# Designing a minibinder against PriB

The target was PriB from an unclassified Nitrosospira, a protein that helps restart stalled bacterial DNA replication. Its binding site consisted mostly of β-strands, with exposed backbone edges and a mixture of hydrophobic and charged side chains.

Target sequence: MAEFKVSHVSRQIEAGMARQVECEIFAVALAQMAETVIGITAGTKVKLIGFLAKKSRMSSQLVLHVNTIDLI

Starting binder, 92 residues: SNNYKLMQLGGDGESSIEPYSEEESSNESMLYFYKYIYRLLKAILKAVKAEDDDSKAHRLYIKRIKDQIKLVKDAIKDLEKIVAAEKAAAAQ

Computed backbone of the complex, before any changes:
Amino acid sequence: MAEFKVSHVSRQIEAGMARQVECEIFAVALAQMAETVIGITAGTKVKLIGFLAKKSRMSSQLVLHVNTIDLI
Amino acid sequence: SNNYKLMQLGGDGESSIEPYSEEESSNESMLYFYKYIYRLLKAILKAVKAEDDDSKAHRLYIKRIKDQIKLVKDAIKDLEKIVAAEKAAAAQ
């Protein structure tokens, strides 16, 4: 199992001005995908496919369970 | 099978891999991000529902997208309460 984060840059309009907001989501990869993730340099741009689940039953935080990673 | 390939993120180069850490984004940043995810899921649902496919697999896929939307919507509702409380406290 590999645990990591995915950083995402979101463009927003605030008070009529465009700005960029950085945010992160926790992610996990299992089996062969975990081995793939370990070999990827931090900061590498990626496309991810997977599904969301709660981090825990009591949490409002979500985790992305990653099925596929493509480097871009 | 594709039953776990529901969410796509970062295809436009806006996402990158980062090392694990216990630190979290601010609640307001997470709220904006989850609203973005919600819009993505709604768009995917619309596109998938417009397909001319009445198979059981297709109906299950639609159901799973709807379940993901519900999950995100509930997380947004929780975060909106937290962010509102934070802003009220900061205004003191």

The binder laid two strands alongside those of the target and rested two helices against its surface. All structures and binding effects described here were predicted, and none was measured. A script chose the mutations, and each candidate was built from and compared with the template, the best design up to that point. Residues belong to the binder unless assigned to the target.

## 1. E18->D + E23->L

Predicted engagement of the target by E18->D + E23->L waned, so the template stayed. The shorter D18 kept its backbone pairing with target K5 but stopped packing against target K5 and S7. L23 gained packing on target E24, F26 and Q61 while giving up a backbone hydrogen bond to target K5. Weaker contact around that lysine may have outweighed the new packing.

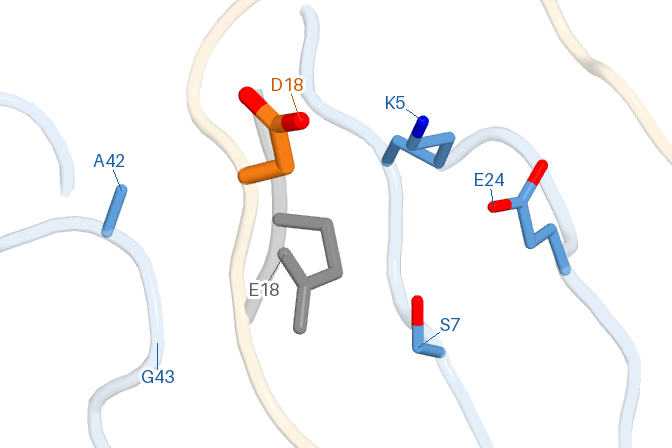
E18->D near target K5 and S7, with the old side chain gray, the new one orange and target residues blue. Each close-up shows one of several predicted models, with close polar atoms joined by dashes; a bond that most other predictions lack is treated as absent in the text.

## 2. E14->S + E22->R

Against the target, E14->S + E22->R was predicted to outperform the template, and replaced it. S14 preserved the backbone pairing with target V9. R22 only brushed target K5 and F26, where E22 had made no stable contact. In the first helix, M30 and Y32 gained packing on target C23 and V21, respectively. These indirect gains may have helped, but neither mutation could be credited alone.

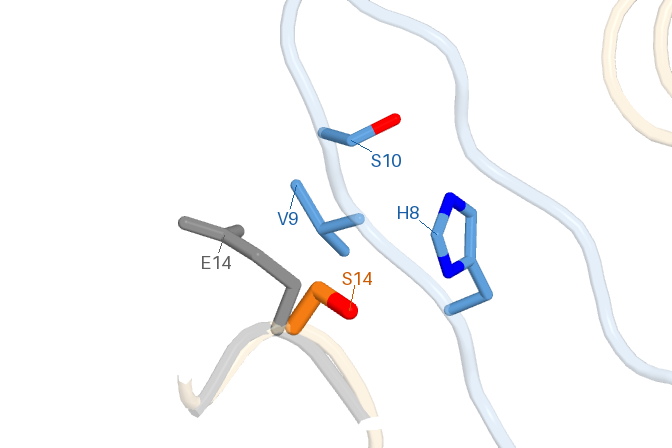
E14->S beside target H8, V9 and S10.

## 3. G13->P + E24->T

The affinity prediction for G13->P + E24->T showed a large decline, and the candidate was discarded. E24 had formed a salt bridge with target K55 and a hydrogen bond with target Q61. Short, uncharged T24 kept only its packing on target F26. P13 lost the glycine's light contact with target K45 and I72, and its rigid ring may also have strained the loop.

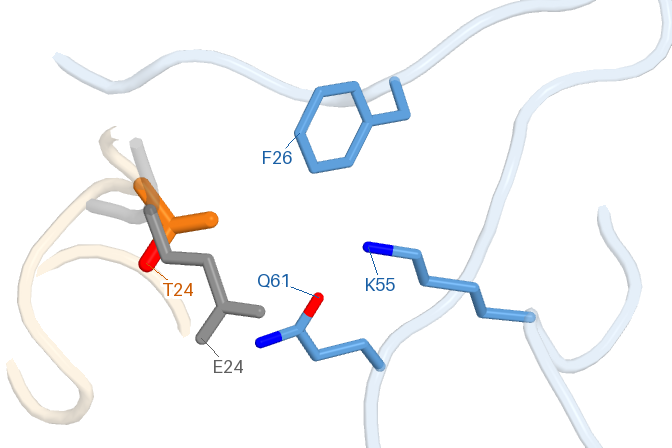
E24->T with target F26, K55 and Q61.

## 4. Y4->Q + Y36->E

Modelled engagement by Y4->Q + Y36->E persisted essentially unchanged, and the template was kept. Q4 gave up only marginal contacts. Y36 had packed on target H8 and Q12, whereas E36, in a shifted pose, lay against target E22 and C23 and hydrogen-bonded to the backbone of the former. One set of contacts apparently compensated for the other.

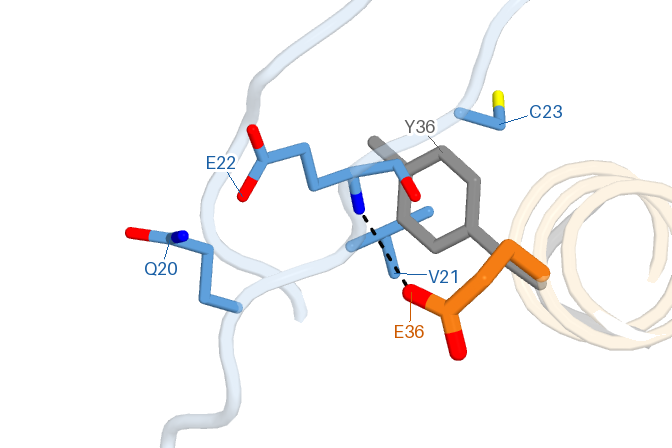
Y36->E near target V21, E22 and C23, with the old binder laid onto the new pose.

## 5. G11->E + S14->E

The G11->E + S14->E candidate performed better than the template in the model and was carried forward. G11 had hardly reached the target, but E11 packed against target K47 and formed a salt bridge with it. The restored E14 added packing on target H8 and S10 while still pairing with target V9. Complementing the lysine's charge was a plausible benefit, although either glutamate could have contributed.

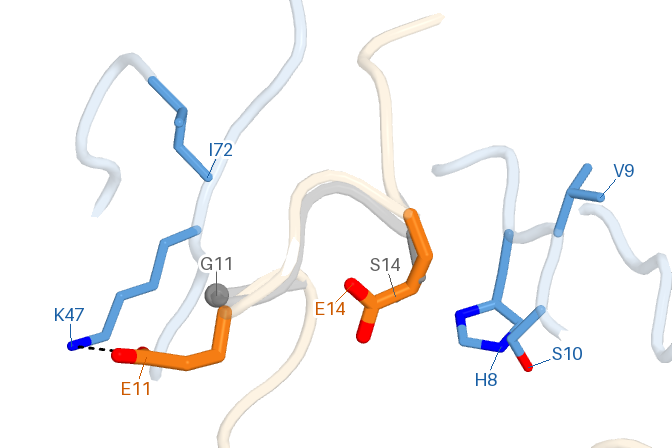
G11->E + S14->E with target H8, V9, S10 and K47.

## 6. S25->D

Computed affinity fell sharply with S25->D, leaving the template in place. S25 had hydrogen-bonded to the backbone of target E24, a residue that D25 merely grazed. Aspartate lacks serine's hydroxyl donor and brought a negative charge close to an acidic residue. Both changes probably mattered, and with no accompanying mutation the loss could be traced to this position.

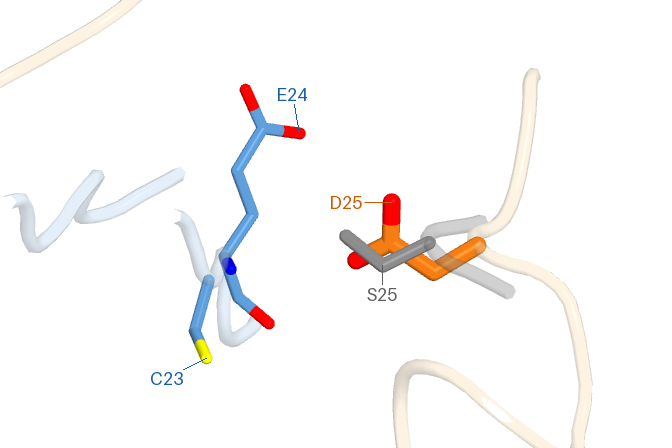
S25->D beside target C23 and E24.

## 7. S16->T

Predicted engagement held steady with S16->T, which was not adopted. Threonine maintained the backbone pairing with target S7 and the packing on target G43 and K45, and also reached target T44. This β-branched residue generally suits a strand, but its extra methyl group brought no evident advantage.

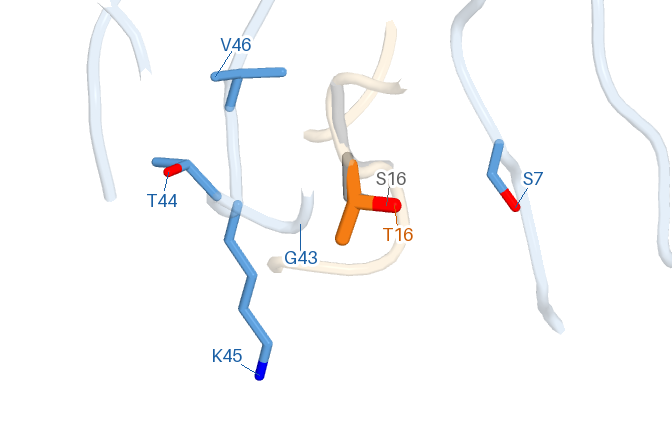
S16->T with target S7, G43, T44 and K45.

## 8. L9->F + M30->Q

Against the target, L9->F + M30->Q was predicted to perform far worse than the template, which remained. F9 kept the backbone pairing with target L48 and added packing on target L48 and L64. Meanwhile, the more polar Q30 lost methionine's packing on target C23 and Q61. That loss, or the strain of accommodating a ring at position 9, could have explained the result.

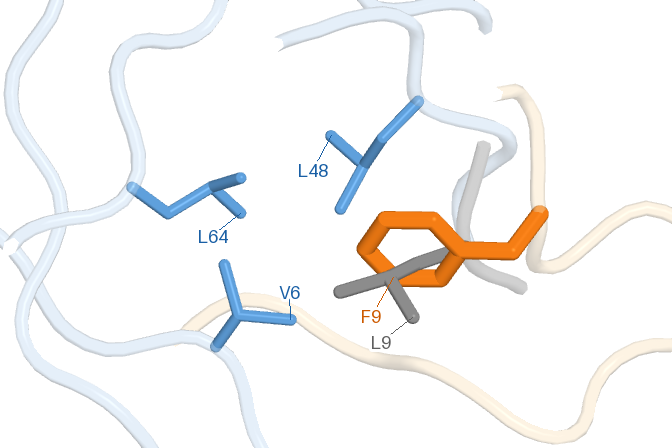
L9->F near target V6, L48 and L64.

## 9. I44->Q

The affinity prediction for I44->Q improved on the template, and this candidate succeeded it. Neither isoleucine nor glutamine at this position in the first helix made stable contact with the target. Elsewhere, Y32 regained packing on target V21, while L6 lost packing on target F51 and K5 approached the like-charged target K47. The contacts did not explain the gain, which may have arisen within the binder's own fold.

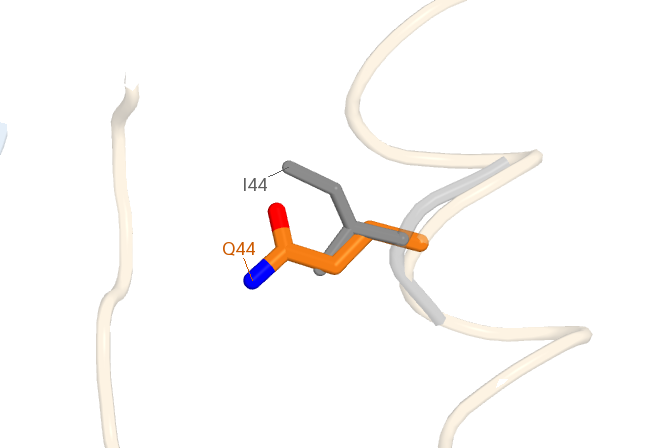
I44->Q, with no target residue close enough to be drawn.

## 10. E14->N + Y36->F

Modelled engagement waned markedly with E14->N + Y36->F, so the template stood. N14 still paired with target V9 but exchanged packing on target H8 for a backbone hydrogen bond. F36, lacking the tyrosine hydroxyl, stayed on target H8 and lost target Q12. S21 also lost its hydrogen bonds to target K5. Both positions had accepted other residues earlier, so neither change clearly accounted for the drop.

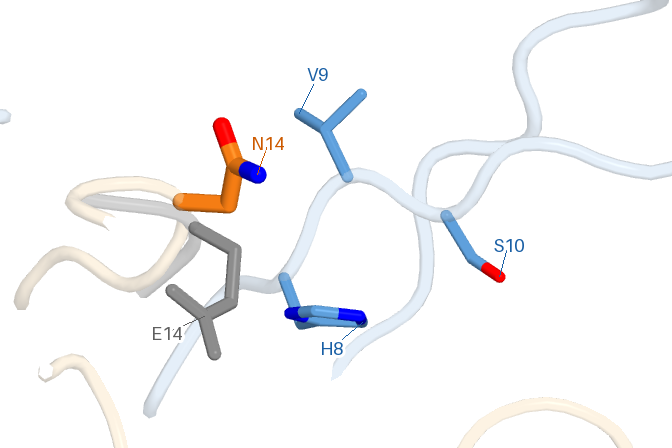
E14->N beside target H8, V9 and S10.

## 11. Q68->L + A75->K

The Q68->L + A75->K candidate fared much worse than the template in the model and was set aside. Q68 had packed on target F51 and L52 and hydrogen-bonded to the latter's backbone, which leucine's side chain cannot do. L68 retained only slight contact with target L52. K75 traded alanine's packing on target L62 for a hydrogen bond to the backbone of target S60. Together, the changes probably unseated the second helix.

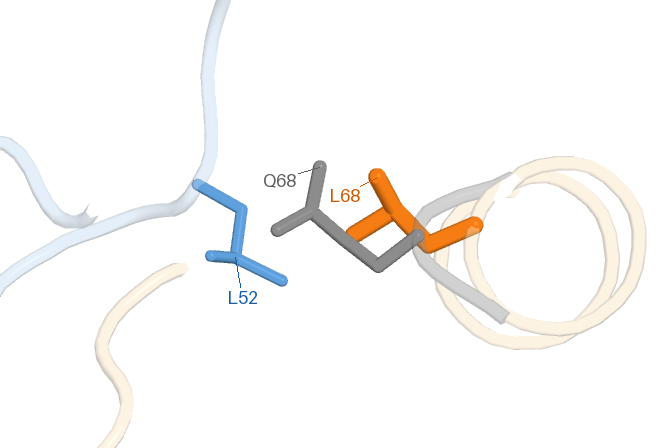
Q68->L near target L52, with the old binder laid onto the new pose.

## 12. S29->A + I82->K

Computed affinity for S29->A + I82->K showed no real departure from the template, which was retained. A29, like the serine, only skimmed target E22 and C23. K82 came lightly against target S60, where isoleucine had made no lasting contact. Both positions appeared too peripheral for these changes to matter.

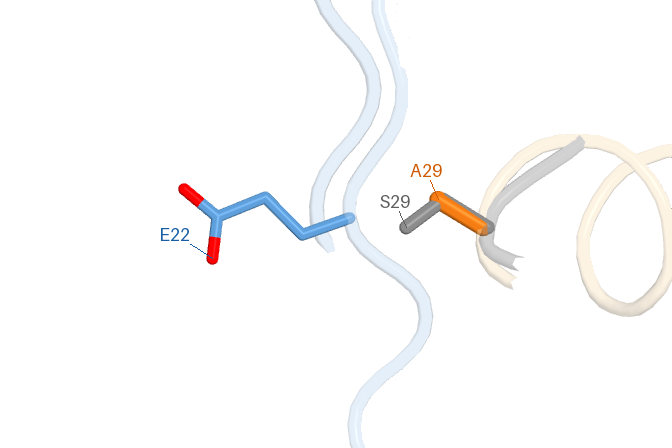
S29->A beside target E22.

## 13. Q8->R + Y20->I

Predicted engagement by Q8->R + Y20->I weakened greatly, and neither mutation was kept. R8 packed on target I49, which glutamine had only brushed. I20 preserved tyrosine's contacts with target E3 and F26 and added target F4. These gains did not explain the decline. Possible causes included a positive charge near target K47 and the loss of an aromatic partner for target F26.

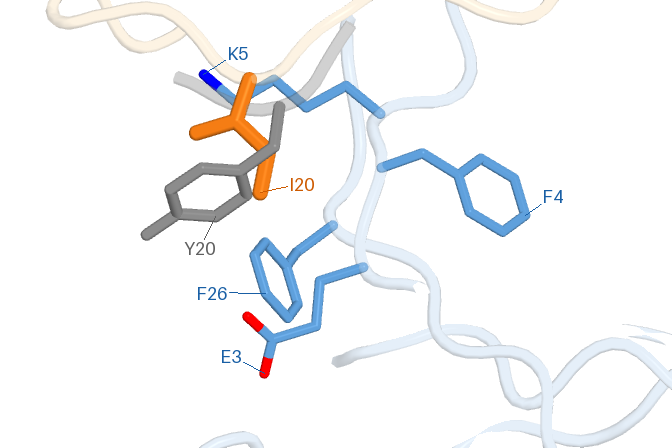
Y20->I with target E3, F4, K5 and F26.

## 14. S16->Y + E23->S

Against the target, S16->Y + E23->S was predicted to underperform the template, and was dropped. Y16 kept the pairing with target S7 and extended its packing from target G43 to target T44 and K45. S23 added a hydrogen bond to target K5, although E14 and M30 lost packing on target H8 and Q61, respectively. Both replacements of E23 had now accompanied declines, suggesting, without isolating, a benefit from negative charge near target K5.

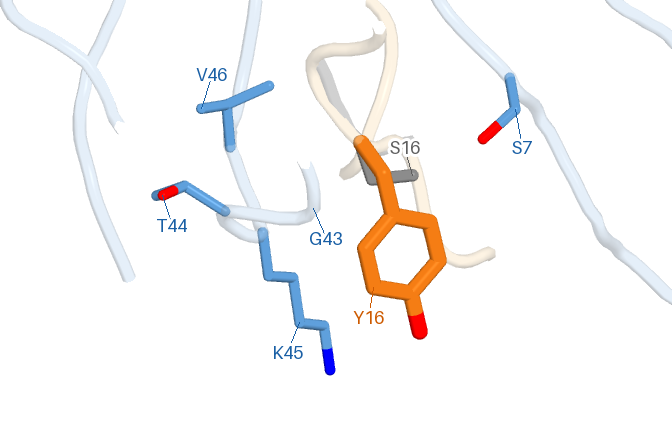
S16->Y with target S7, G43, T44 and K45.

## 15. D78->Y

The affinity prediction for D78->Y was level with that of the template, which stayed. Aspartate had hydrogen-bonded to target S60, and tyrosine packed against the same residue instead. Tolerance of so different a side chain suggested that the hydrogen bond was dispensable.

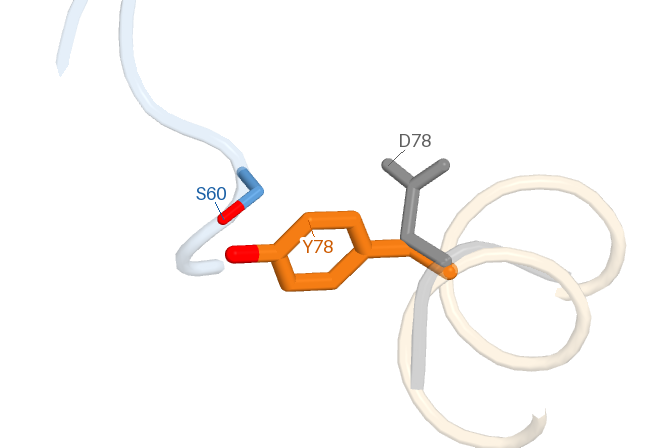
D78->Y beside target S60.

## 16. L9->Y + E11->Q

Modelled engagement fell steeply with L9->Y + E11->Q, and the template was unchanged. Y9 kept the backbone pairing with target L48, packed on target H8 and L48, and hydrogen-bonded to the histidine. Q11 still lay against target K47 but, being neutral, could not form the salt bridge. Both the missing charge and the bulk of a ring at position 9 were plausible causes.

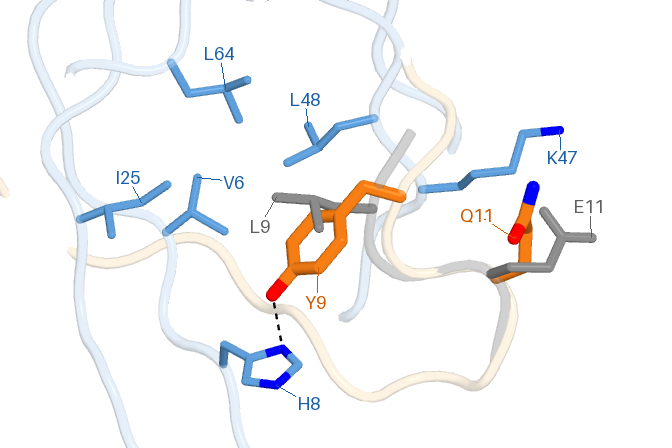
L9->Y + E11->Q with target H8, K47, L48 and L64.

## 17. L9->A + F33->Y

The L9->A + F33->Y candidate performed far below the template in the model and was not retained. A9 lost the backbone pairing with target L48, and nearby E11 lost its salt bridge to target K47. Y33 preserved phenylalanine's contacts with target H8, V21, C23 and I25, though its hydroxyl may have suited this largely nonpolar patch poorly. Leucine seemed to fit position 9 better than larger or smaller residues, but each replacement had come with another mutation.

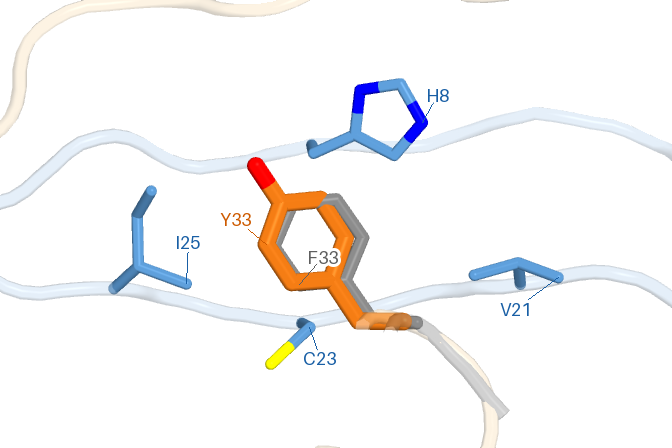
F33->Y with target H8, V21, C23 and I25.

## 18. A75->V + D78->N

Computed affinity for A75->V + D78->N matched the template, which again stayed. V75 packed on target L62 as alanine had, suggesting room for a slightly larger hydrophobic group. N78 lost the hydrogen bond to target S60 with little apparent cost, consistent with the earlier tyrosine at this position.

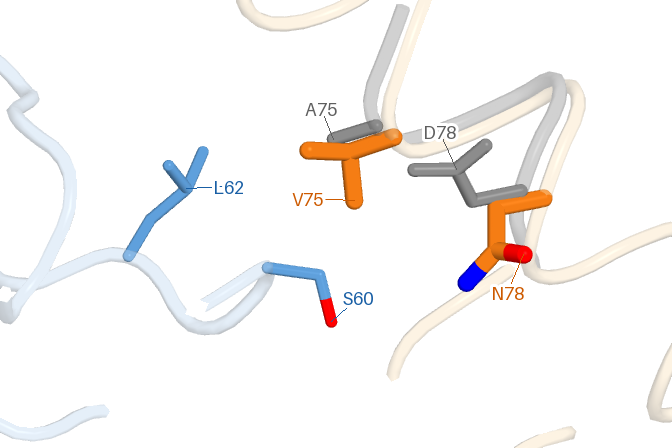
A75->V + D78->N with target S60 and L62.

## The resulting design

Candidate 9 was the best overall and was predicted to bind far better than the starting design, with a confidently modelled interface. It carried G11->E + E22->R + I44->Q, position 14 having returned to glutamate.

Final sequence: SNNYKLMQLGEDGESSIEPYSREESSNESMLYFYKYIYRLLKAQLKAVKAEDDDSKAHRLYIKRIKDQIKLVKDAIKDLEKIVAAEKAAAAQ

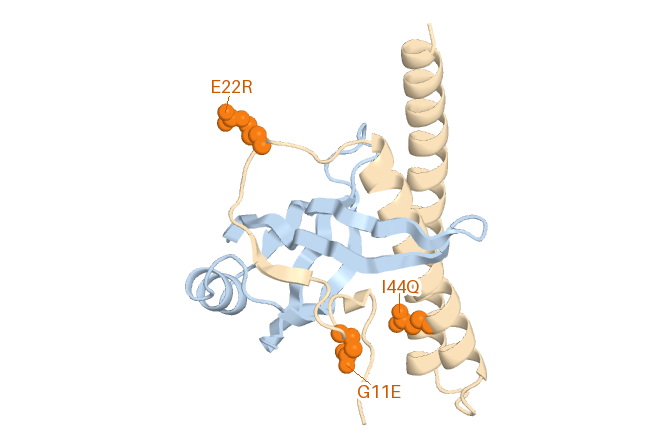
The whole final complex, with the target pale blue, the binder pale orange and side chains that differ from the start as orange spheres.

## What the target wanted from a binder

The predictions favored a binder built on backbone pairing: M7 and L9 with target G50 and L48, and residues 14 to 18 with target V9, S7, K5 and the stretch from target G43 to V46. Hydrophobic packing complemented it, with I17 on target F4, I40 and V46, M30 and F33 around target C23, and L71 on target L52 and L62. Of these side chains, I17 and L71 were never varied.

Among polar contacts, the predictions favored glutamate at positions 11 and 24, facing target K47 and K55, and hydrogen-bond donors at S25 and Q68, facing the target backbone. They also leaned toward keeping leucine at 9, tyrosine at 20, glutamate at 23 and a small nonpolar residue at 75. Most of this evidence came from paired mutations, although glutamine at 44, outside the interface, improved predicted binding by itself. Positions 29, 78 and 82 tolerated the changes tried, and position 16 accepted threonine.

The clearest thing to avoid was aspartate at position 25, beside target E24. The predictions also disfavored candidates that removed the salt bridges to the target's lysines or put an aromatic ring at position 9, even when they gained packing in exchange.